Engineer: The target is a bacterial four helix bundle protein: MQSLGNILKTKTVDKNKYIFREFQDYGVRLAEDLGDLAHKSLYIRLAKTVDRQILEQCKRFVIDSNANNKGALFMWKMKQLHQKVHNT

The starting nanobody, numbered sequentially like the target, is: QVQLVETGGGLVQPGGSLRLSCTASGFDFIVLSENWVRQAPGKGLEWLSSINAFDGKKLYADSVKGRFTISRDNAKNTLYLQMNSLQPDDTAVYFCAKETFTDSLEWITYWGQGTQVTVSS

Computed backbone of the complex, before any changes:
């Protein structure tokens, strides 16, 4: 069975170009906002695969924090939310 | 390729001290926590201490509070465990473990091979 991402890639031409640029732009901006551009490609993959509402929730939690490593806090918060969904 | 290597174990007399080191190498993963865990002969795993990666908060099991100190050196990518006032029941294999978020979008804990600490007269 193909993944959702693969199915989308095989069925559209012009929309895939716009969709690809959108999550790339979002992922880069997220990495910048968290001060974690060293992991830029990871944030682009997150933008492609994770519900945008979850990413925004985690970003909002983290952006005003005093954490020394906001990228690590972001991933911790995302794990916390992921565990709540799968444990309830 | 991710590798965690513990060093600094050995034989020490009761009341003695050792410092364990854990050096990490491999892919560029986001680390969430760094941990020390031990396994005494014939027993299960016992968590000892952690550092949160995002704020540096340190936690200790009651069994080692006041005797063990966790620390890290970011430049060397090395985690330390300073163990003081060692007693025979501290005899165990000591492991470092890192909770990570990988480029496969998974939370994975990596473990070292362990280092033996023996406290004996």
């Amino acid at each position: 069975m193909q993944s959702l991402g693969n199915i989308l890639k095989t069925k559209t031409v012009d929309k895939n170009k716009y969709i690809f640029r959108e999550f790339q732009d979002y992922g880069v901006r997220l990495a910048e906002d968290l001060g974690d551009l060293a992991h830029k490609s990871l944030y682009i993959r997150l933008a492609k695969t994770v519900d945008r509402q979850i990413l925004e929730q985690c970003k909002r939690f983290v952006i005003d924090s005093n954490a020394n490593n906001k990228g690590a806090l972001f991933m911790w918060k995302m794990k916390q939310l992921h565990q709540k969904v799968h444990n309830t | 390729q991710v590798q965690l290597v513990e060093t600094g174990g050995g034989l020490v007399q009761p009341g003695g001290s050792l410092r364990l080191s854990c050096t990490a190498s491999g892919f560029d993963f986001i680390v969430l926590s760094e941990n020390w865990v031990r396994q005494a002969p014939g027993k299960g795993l016992e968590w000892l201490s952690s550092i949160n990666a995002f704020d540096g908060k340190k936690l200790y099991a009651d069994s080692v509070k006041g005797r063990f100190t966790i620390s890290r050196d970011n430049a060397k990518n090395t985690l330390y465990l300073q163990m003081n006032s060692l007693q025979p029941d501290d005899t165990a294999v000591y492991f470092c473990a890192k909770e990570t978020f990988t480029d496969s979008l998974e939370w994975i804990t990596y473990w070292g091979q362990g280092t033996q600490v023996t406290v004996s007269s």

Analyst: Every structure and binding outcome here is predicted rather than measured.

Engineer: The first trial changes binder Asp28 to Tyr, Phe54 to Trp and Ser104 to Ala. Phe54 rests on target Ala72, Leu73 and Trp76, with a backbone hydrogen bond to Asn68; the others only graze the target. How does this look for binding?

Analyst: Promising: predicted binding improves, making this the incumbent. Trp54 keeps those contacts and adds a backbone bond to target Asn69. Its larger ring may cover the hydrophobic patch better, though no mutation is isolated.

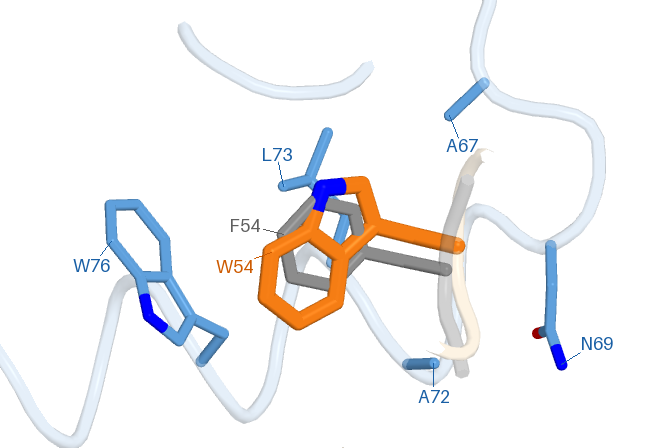
Phe54 to Trp (old side chain gray, new orange) beside target Ala72, Leu73 and Trp76 (blue). Throughout, dashed lines are the polar contacts of just the one model drawn; the text goes by what most predictions agree on, which may be fewer bonds.

Engineer: Are binder Phe29 to Ser and Lys57 to Ser expected to enhance or reduce affinity? Phe29 brushes target His39; Lys57 has no stable contact.

Analyst: They are expected to enhance it, and both carry forward. Ser29 still brushes His39 and Ser57 stays clear, so contacts don't explain the gain.

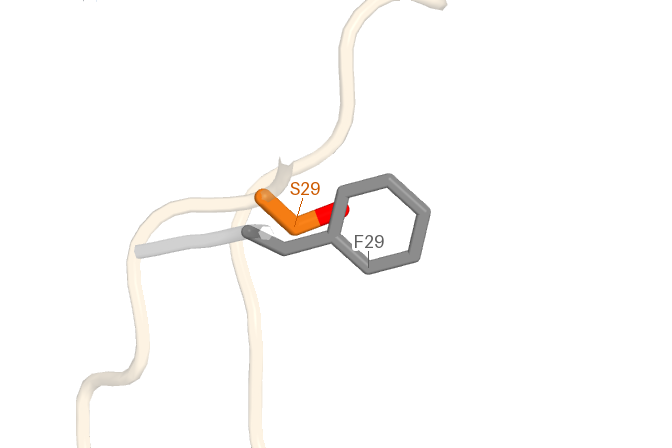
Phe29 to Ser, with no target residue near enough to draw.

Engineer: Does the binder lose affinity with Tyr28 to Asp, Trp54 to Phe and Trp107 to Phe? Trp107 lies against target Met78, Lys79 and His82 and hydrogen-bonds to Met75's backbone.

Analyst: Yes, much predicted affinity is lost. Asp28 loses contact, while Phe54 keeps its partners. Phe107 still packs but leaves His82 and lacks the ring NH for that bond, which probably contributes.

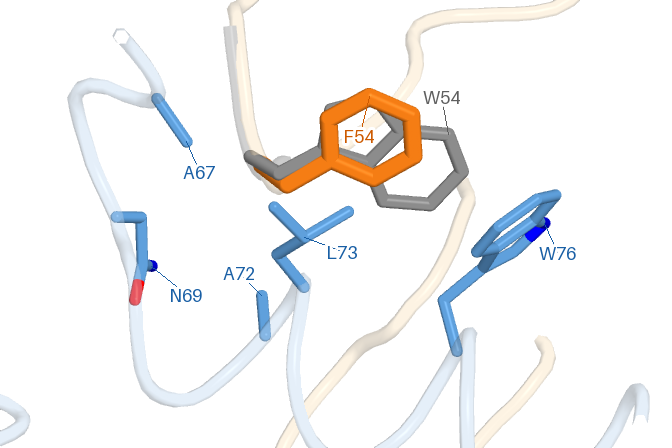
Trp54 to Phe beside target Ala72, Leu73 and Trp76.

Engineer: How do binder Ser33 to Ala, Trp54 to Phe and Thr100 to Val look? Only Trp54 holds the target, around Trp76.

Analyst: Poor; modelled binding deteriorates. The contacts persist, so the cause is uncertain, but a smaller ring at 54 may bury less surface.

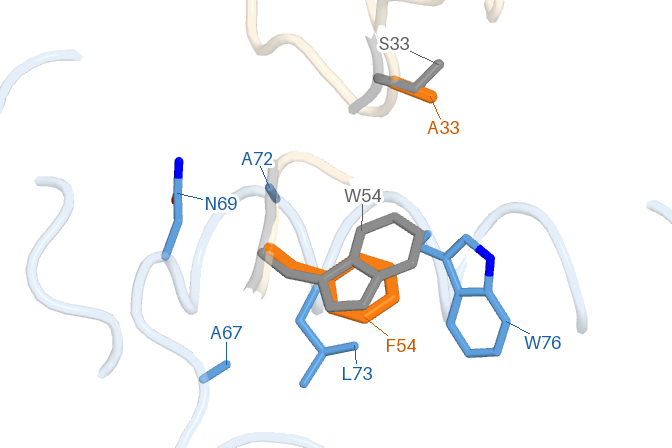
Trp54 to Phe and Ser33 to Ala, with target Leu73 and Trp76.

Engineer: What is expected from binder Ser29 to Thr, Leu32 to Val and Phe101 to Val? Ser29 grazes target His39, Leu32 meets Met75 and Trp76, and Phe101 covers Leu42, Leu46, Met75 and Met78.

Analyst: A large reduction in predicted affinity, with no reliable placement of the binder. The valines may be too short to fill this hydrophobic surface.

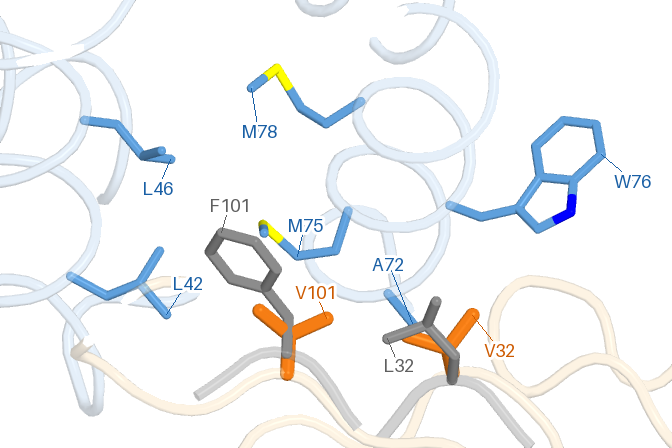
Phe101 to Val and Leu32 to Val, with target Leu46, Met75 and Trp76.

Engineer: Is affinity lost with binder Leu32 to Met and Trp54 to Met? Both old residues lean on target Trp76.

Analyst: Yes, predicted affinity falls. Both methionines keep the same partners, and binder Asp55 gains a backbone bond to target Asn68, but binder Glu99 loses its salt bridge to target Lys79. That loss, or the cost of ordering flexible side chains, may be responsible.

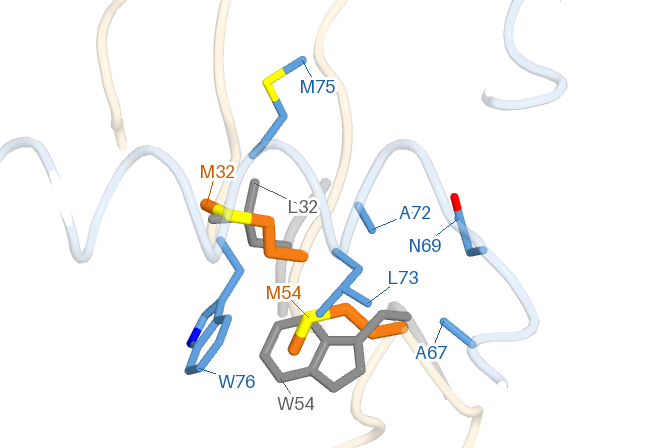
Trp54 to Met and Leu32 to Met, with target Leu73, Met75 and Trp76.

Engineer: How do binder Trp54 to Tyr, Ala104 to Ser and Ile108 to Arg look? Trp54 covers the target's Trp76 patch, Ala104 skims Arg45, and Ile108 has no steady partner.

Analyst: Very poor; computed binding deteriorates sharply. Tyr54 retains the contacts, Ser104 and Arg108 make none, and binder Trp107 loses its bond to target Met75, suggesting a disturbed CDR3 loop.

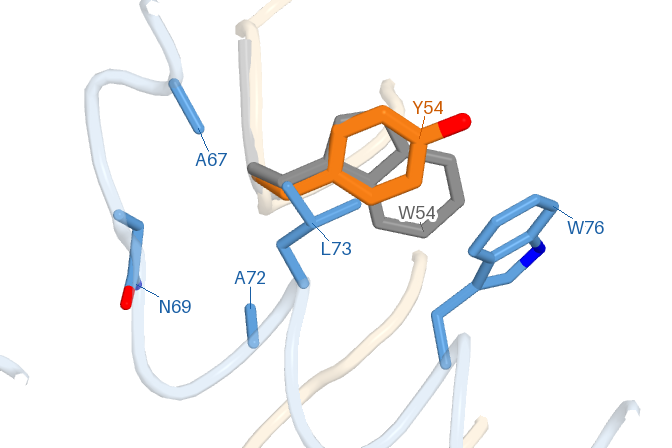
Trp54 to Tyr beside target Ala72, Leu73 and Trp76.

Engineer: Should binder Leu32 to Ile and Asp103 to Gly enhance or reduce affinity? Leu32 touches target Met75 and Trp76; Asp103 makes a backbone hydrogen bond to Arg45.

Analyst: They are expected to reduce it greatly. Ile32 keeps its partners, but Gly103 loses the bond, and binder Leu105 slides from target Leu46 and Thr49 to Val50 and His82. Glycine may loosen the loop.

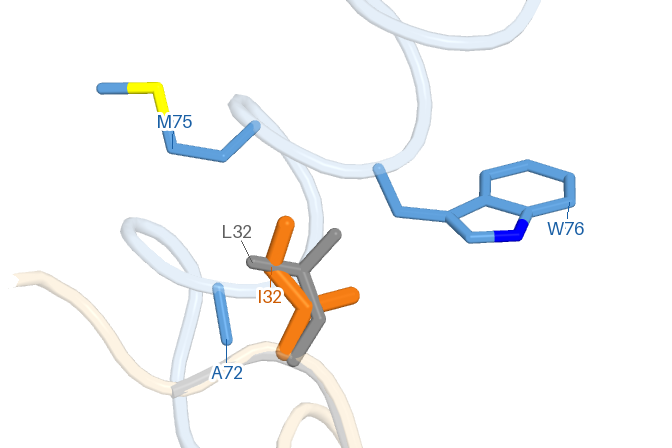
Leu32 to Ile beside target Ala72, Met75 and Trp76.

Engineer: Does pairing binder Asp103 to Gly with Ala104 to Leu, both beside target Arg45, lose affinity?

Analyst: Yes, the predicted loss is large. Leu104 settles against Arg45, but the backbone bond disappears again. Both Gly103 variants fare badly, which suggests aspartate supports the loop's shape.

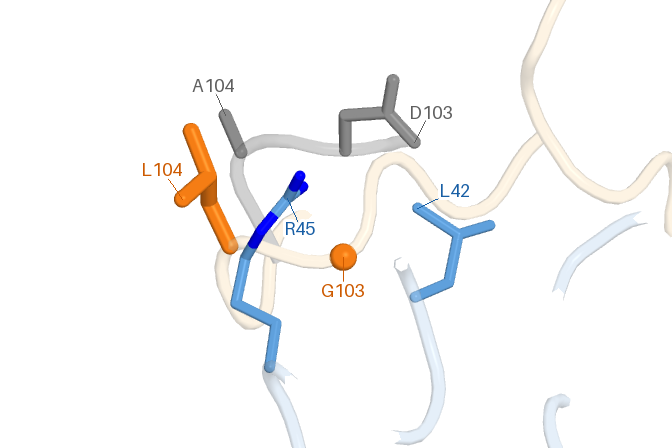
Asp103 to Gly and Ala104 to Leu, with target Leu42 and Arg45.

Engineer: How do binder Tyr28 to Leu and Trp107 to Ser look? Tyr28 grazes target His39; Trp107 engages Met75, Met78, Lys79 and His82.

Analyst: Poor; predicted binding weakens. Leu28 still grazes His39, but Ser107 only just reaches Lys79, and binder Trp54 loses both backbone bonds. Serine is probably too small to replace the ring.

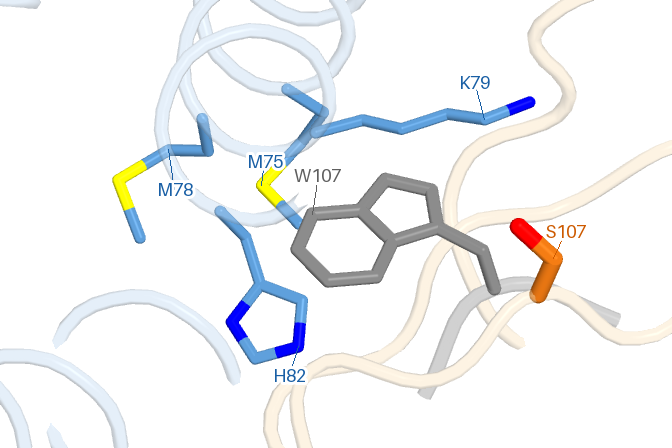
Trp107 to Ser beside target Met75, Met78, Lys79 and His82.

Engineer: Are binder Ser29 to Glu and Leu32 to Tyr enhancing or reducing? Ser29 skims target His39, while Leu32 sits on Met75 and Trp76.

Analyst: They are expected to be reducing. Glu29 stays peripheral. Tyr32 reaches target Ala72 and hydrogen-bonds to Lys79 but leaves Met75, perhaps a poor trade for snug hydrophobic packing.

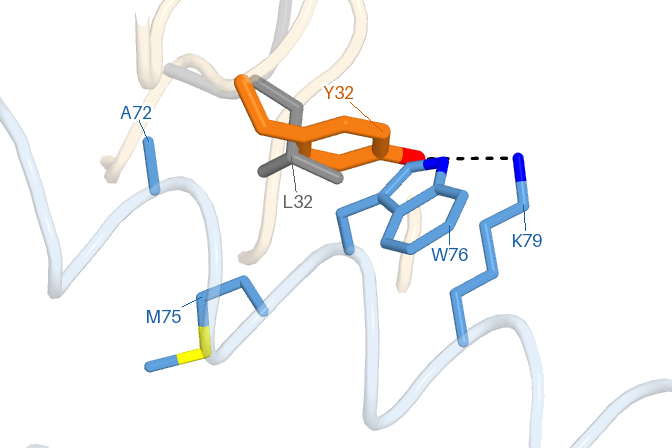
Leu32 to Tyr beside target Ala72, Met75, Trp76 and Lys79.

Engineer: Do binder Tyr28 to Gln and Val31 to Ile cost affinity? The originals lightly touch target His39 and Ala72, respectively.

Analyst: No, predicted affinity is roughly preserved, and the incumbent stays. Gln28 gains a backbone bond to His39 and Ile31 remains marginal, so these edge positions seem to allow some variation.

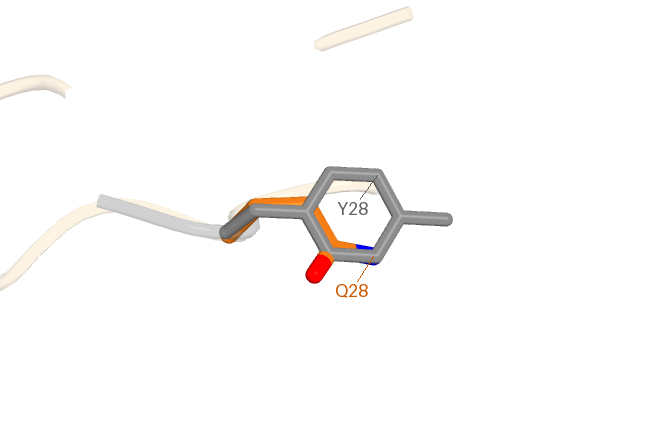
Tyr28 to Gln, with no target residue near enough to draw.

Engineer: How do binder Ile30 to Phe, Trp54 to Ile and Trp107 to Glu look? Ile30 nestles among target His39, Leu42, Tyr43, Ala72 and Met75; the tryptophans lie along the Met75 helix.

Analyst: Very poor; predicted binding drops steeply, and no dependable complex emerges. Changing three packing residues together probably spoils the fit, though their shares are unknown.

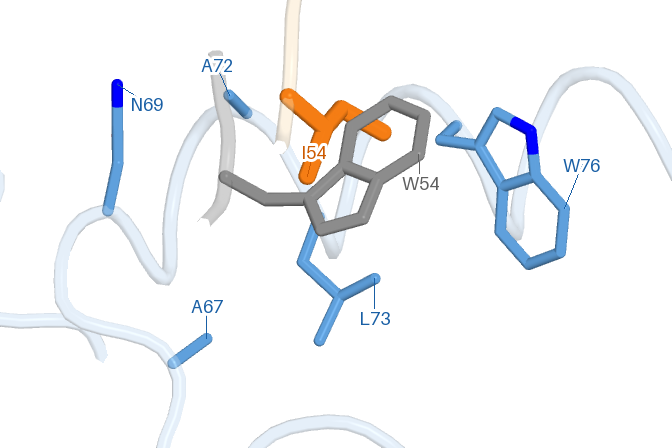
Trp54 to Ile beside target Ala72, Leu73 and Trp76.

Engineer: Along that same target helix, should binder Trp54 to Ser and Trp107 to Asn enhance or reduce affinity?

Analyst: A large reduction is expected. Ser54 keeps the backbone bonds but loses target Trp76, and Asn107 merely grazes Lys79. The binder shifts, losing its bond to target Arg45. Small polar side chains apparently cannot anchor it.

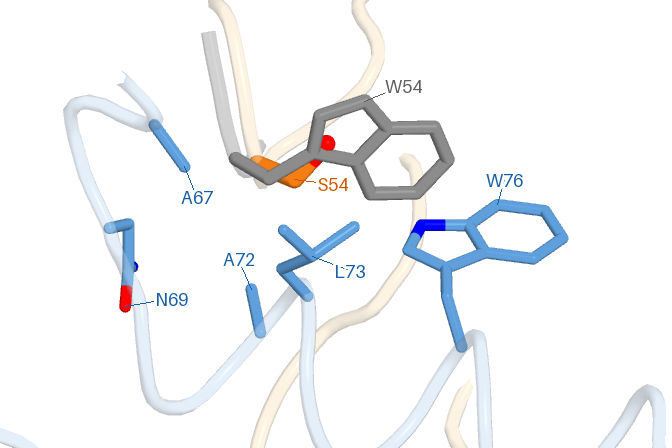
Trp54 to Ser beside target Asn69, Leu73 and Trp76.

Engineer: Is affinity lost with binder Ile30 to Pro, Glu99 to Asp and Phe101 to Trp? Ile30 and Phe101 share target Leu42 and Met75; Glu99 pairs with Lys79.

Analyst: Yes, predicted affinity falls heavily, without a trustworthy bound arrangement. Proline could distort CDR1, aspartate could fall short of the lysine, and tryptophan could crowd its site.

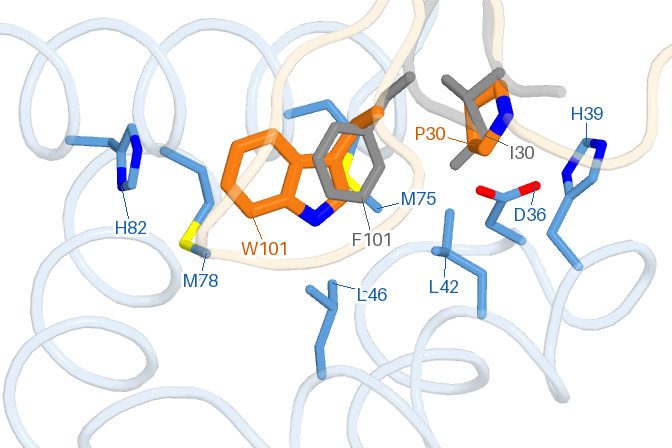
Phe101 to Trp and Ile30 to Pro, with target His39, Leu42 and Met75.

Engineer: How do binder Thr100 to Val, Thr102 to Asp and Ile108 to Arg look? Only Thr102 touches the target, faintly, at Leu42.

Analyst: Promising: modelled binding improves, giving a new incumbent. The mutated residues gain no contacts. Binder Tyr28 now lies against target His39 and Leu42 and hydrogen-bonds to Ser41, while binder Ile30 and Phe101 shed some packing. Similar shifts accompany the loss with Gly103 and Leu104, so they don't explain this gain.

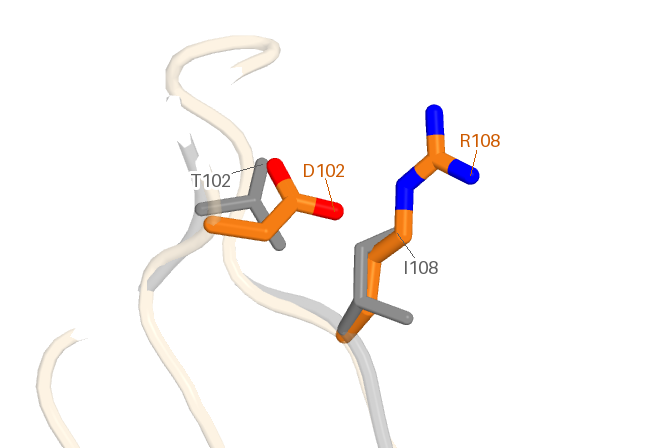
Thr102 to Asp and Ile108 to Arg, with no target residue near enough to draw.

Engineer: Are binder Tyr28 to Leu, Ile30 to Tyr and Val31 to Ile enhancing or reducing? Tyr28 bonds to target Ala38 and Ser41, Ile30 meets His39, Leu42, Tyr43 and Met75, and Val31 skims Ala72.

Analyst: They are expected to be reducing. Leu28 disengages, Ile31 changes little, and Tyr30 bonds to target Asp36 but leaves Tyr43. Binder Leu32 also loses target Trp76. Lost hydrogen bonds and added bulk may both matter.

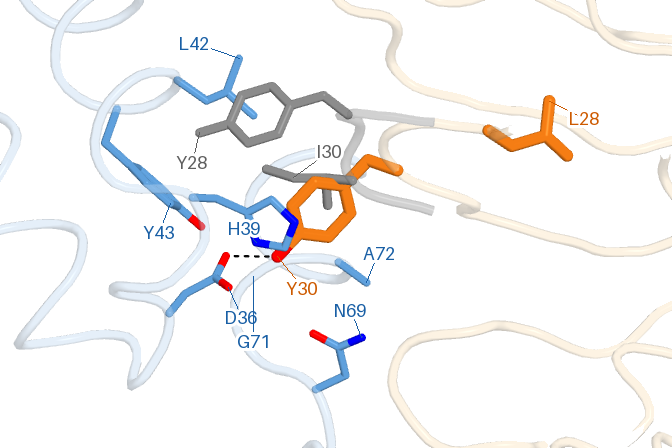
Ile30 to Tyr and Tyr28 to Leu, with target Asp36, His39 and Tyr43.

Engineer: Which design is best overall?

Analyst: The incumbent carrying Tyr28, Ser29, Trp54, Ser57, Val100, Asp102, Ala104 and Arg108. Its predicted binding is far better than the start's, with moderate confidence in the interface: QVQLVETGGGLVQPGGSLRLSCTASGFYSIVLSENWVRQAPGKGLEWLSSINAWDGSKLYADSVKGRFTISRDNAKNTLYLQMNSLQPDDTAVYFCAKEVFDDALEWRTYWGQGTQVTVSS

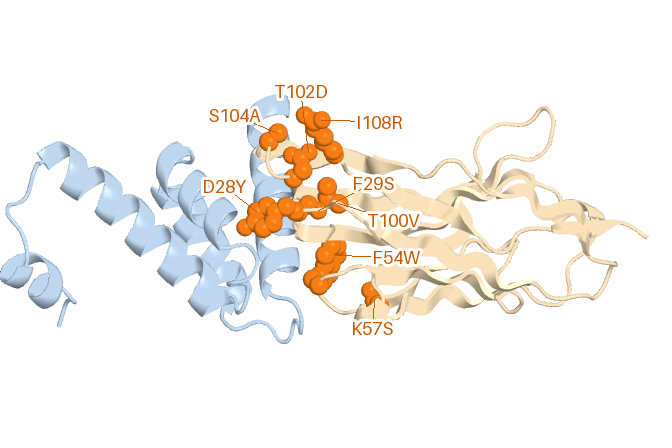
The final complex, target pale blue and binder pale orange, with changed side chains as orange spheres.

Engineer: What does this target want from a binder?

Analyst: The predictions favor two binder tryptophans: Trp54 on target Ala72, Leu73 and Trp76, and Trp107 on Met75, Met78, Lys79 and His82. Binder Ile30, Leu32 and Phe101 supply fitted hydrophobic packing around target Met75. At the polar rim, binder Tyr28 bonds to target Ser41, Glu99 pairs with target Lys79, and Asp103 makes a backbone bond to target Arg45.

They disfavor shrinking either tryptophan, glycine at 103, and reshaping positions 30, 32 or 101. Because every trial combines mutations, these single-position preferences remain inferences.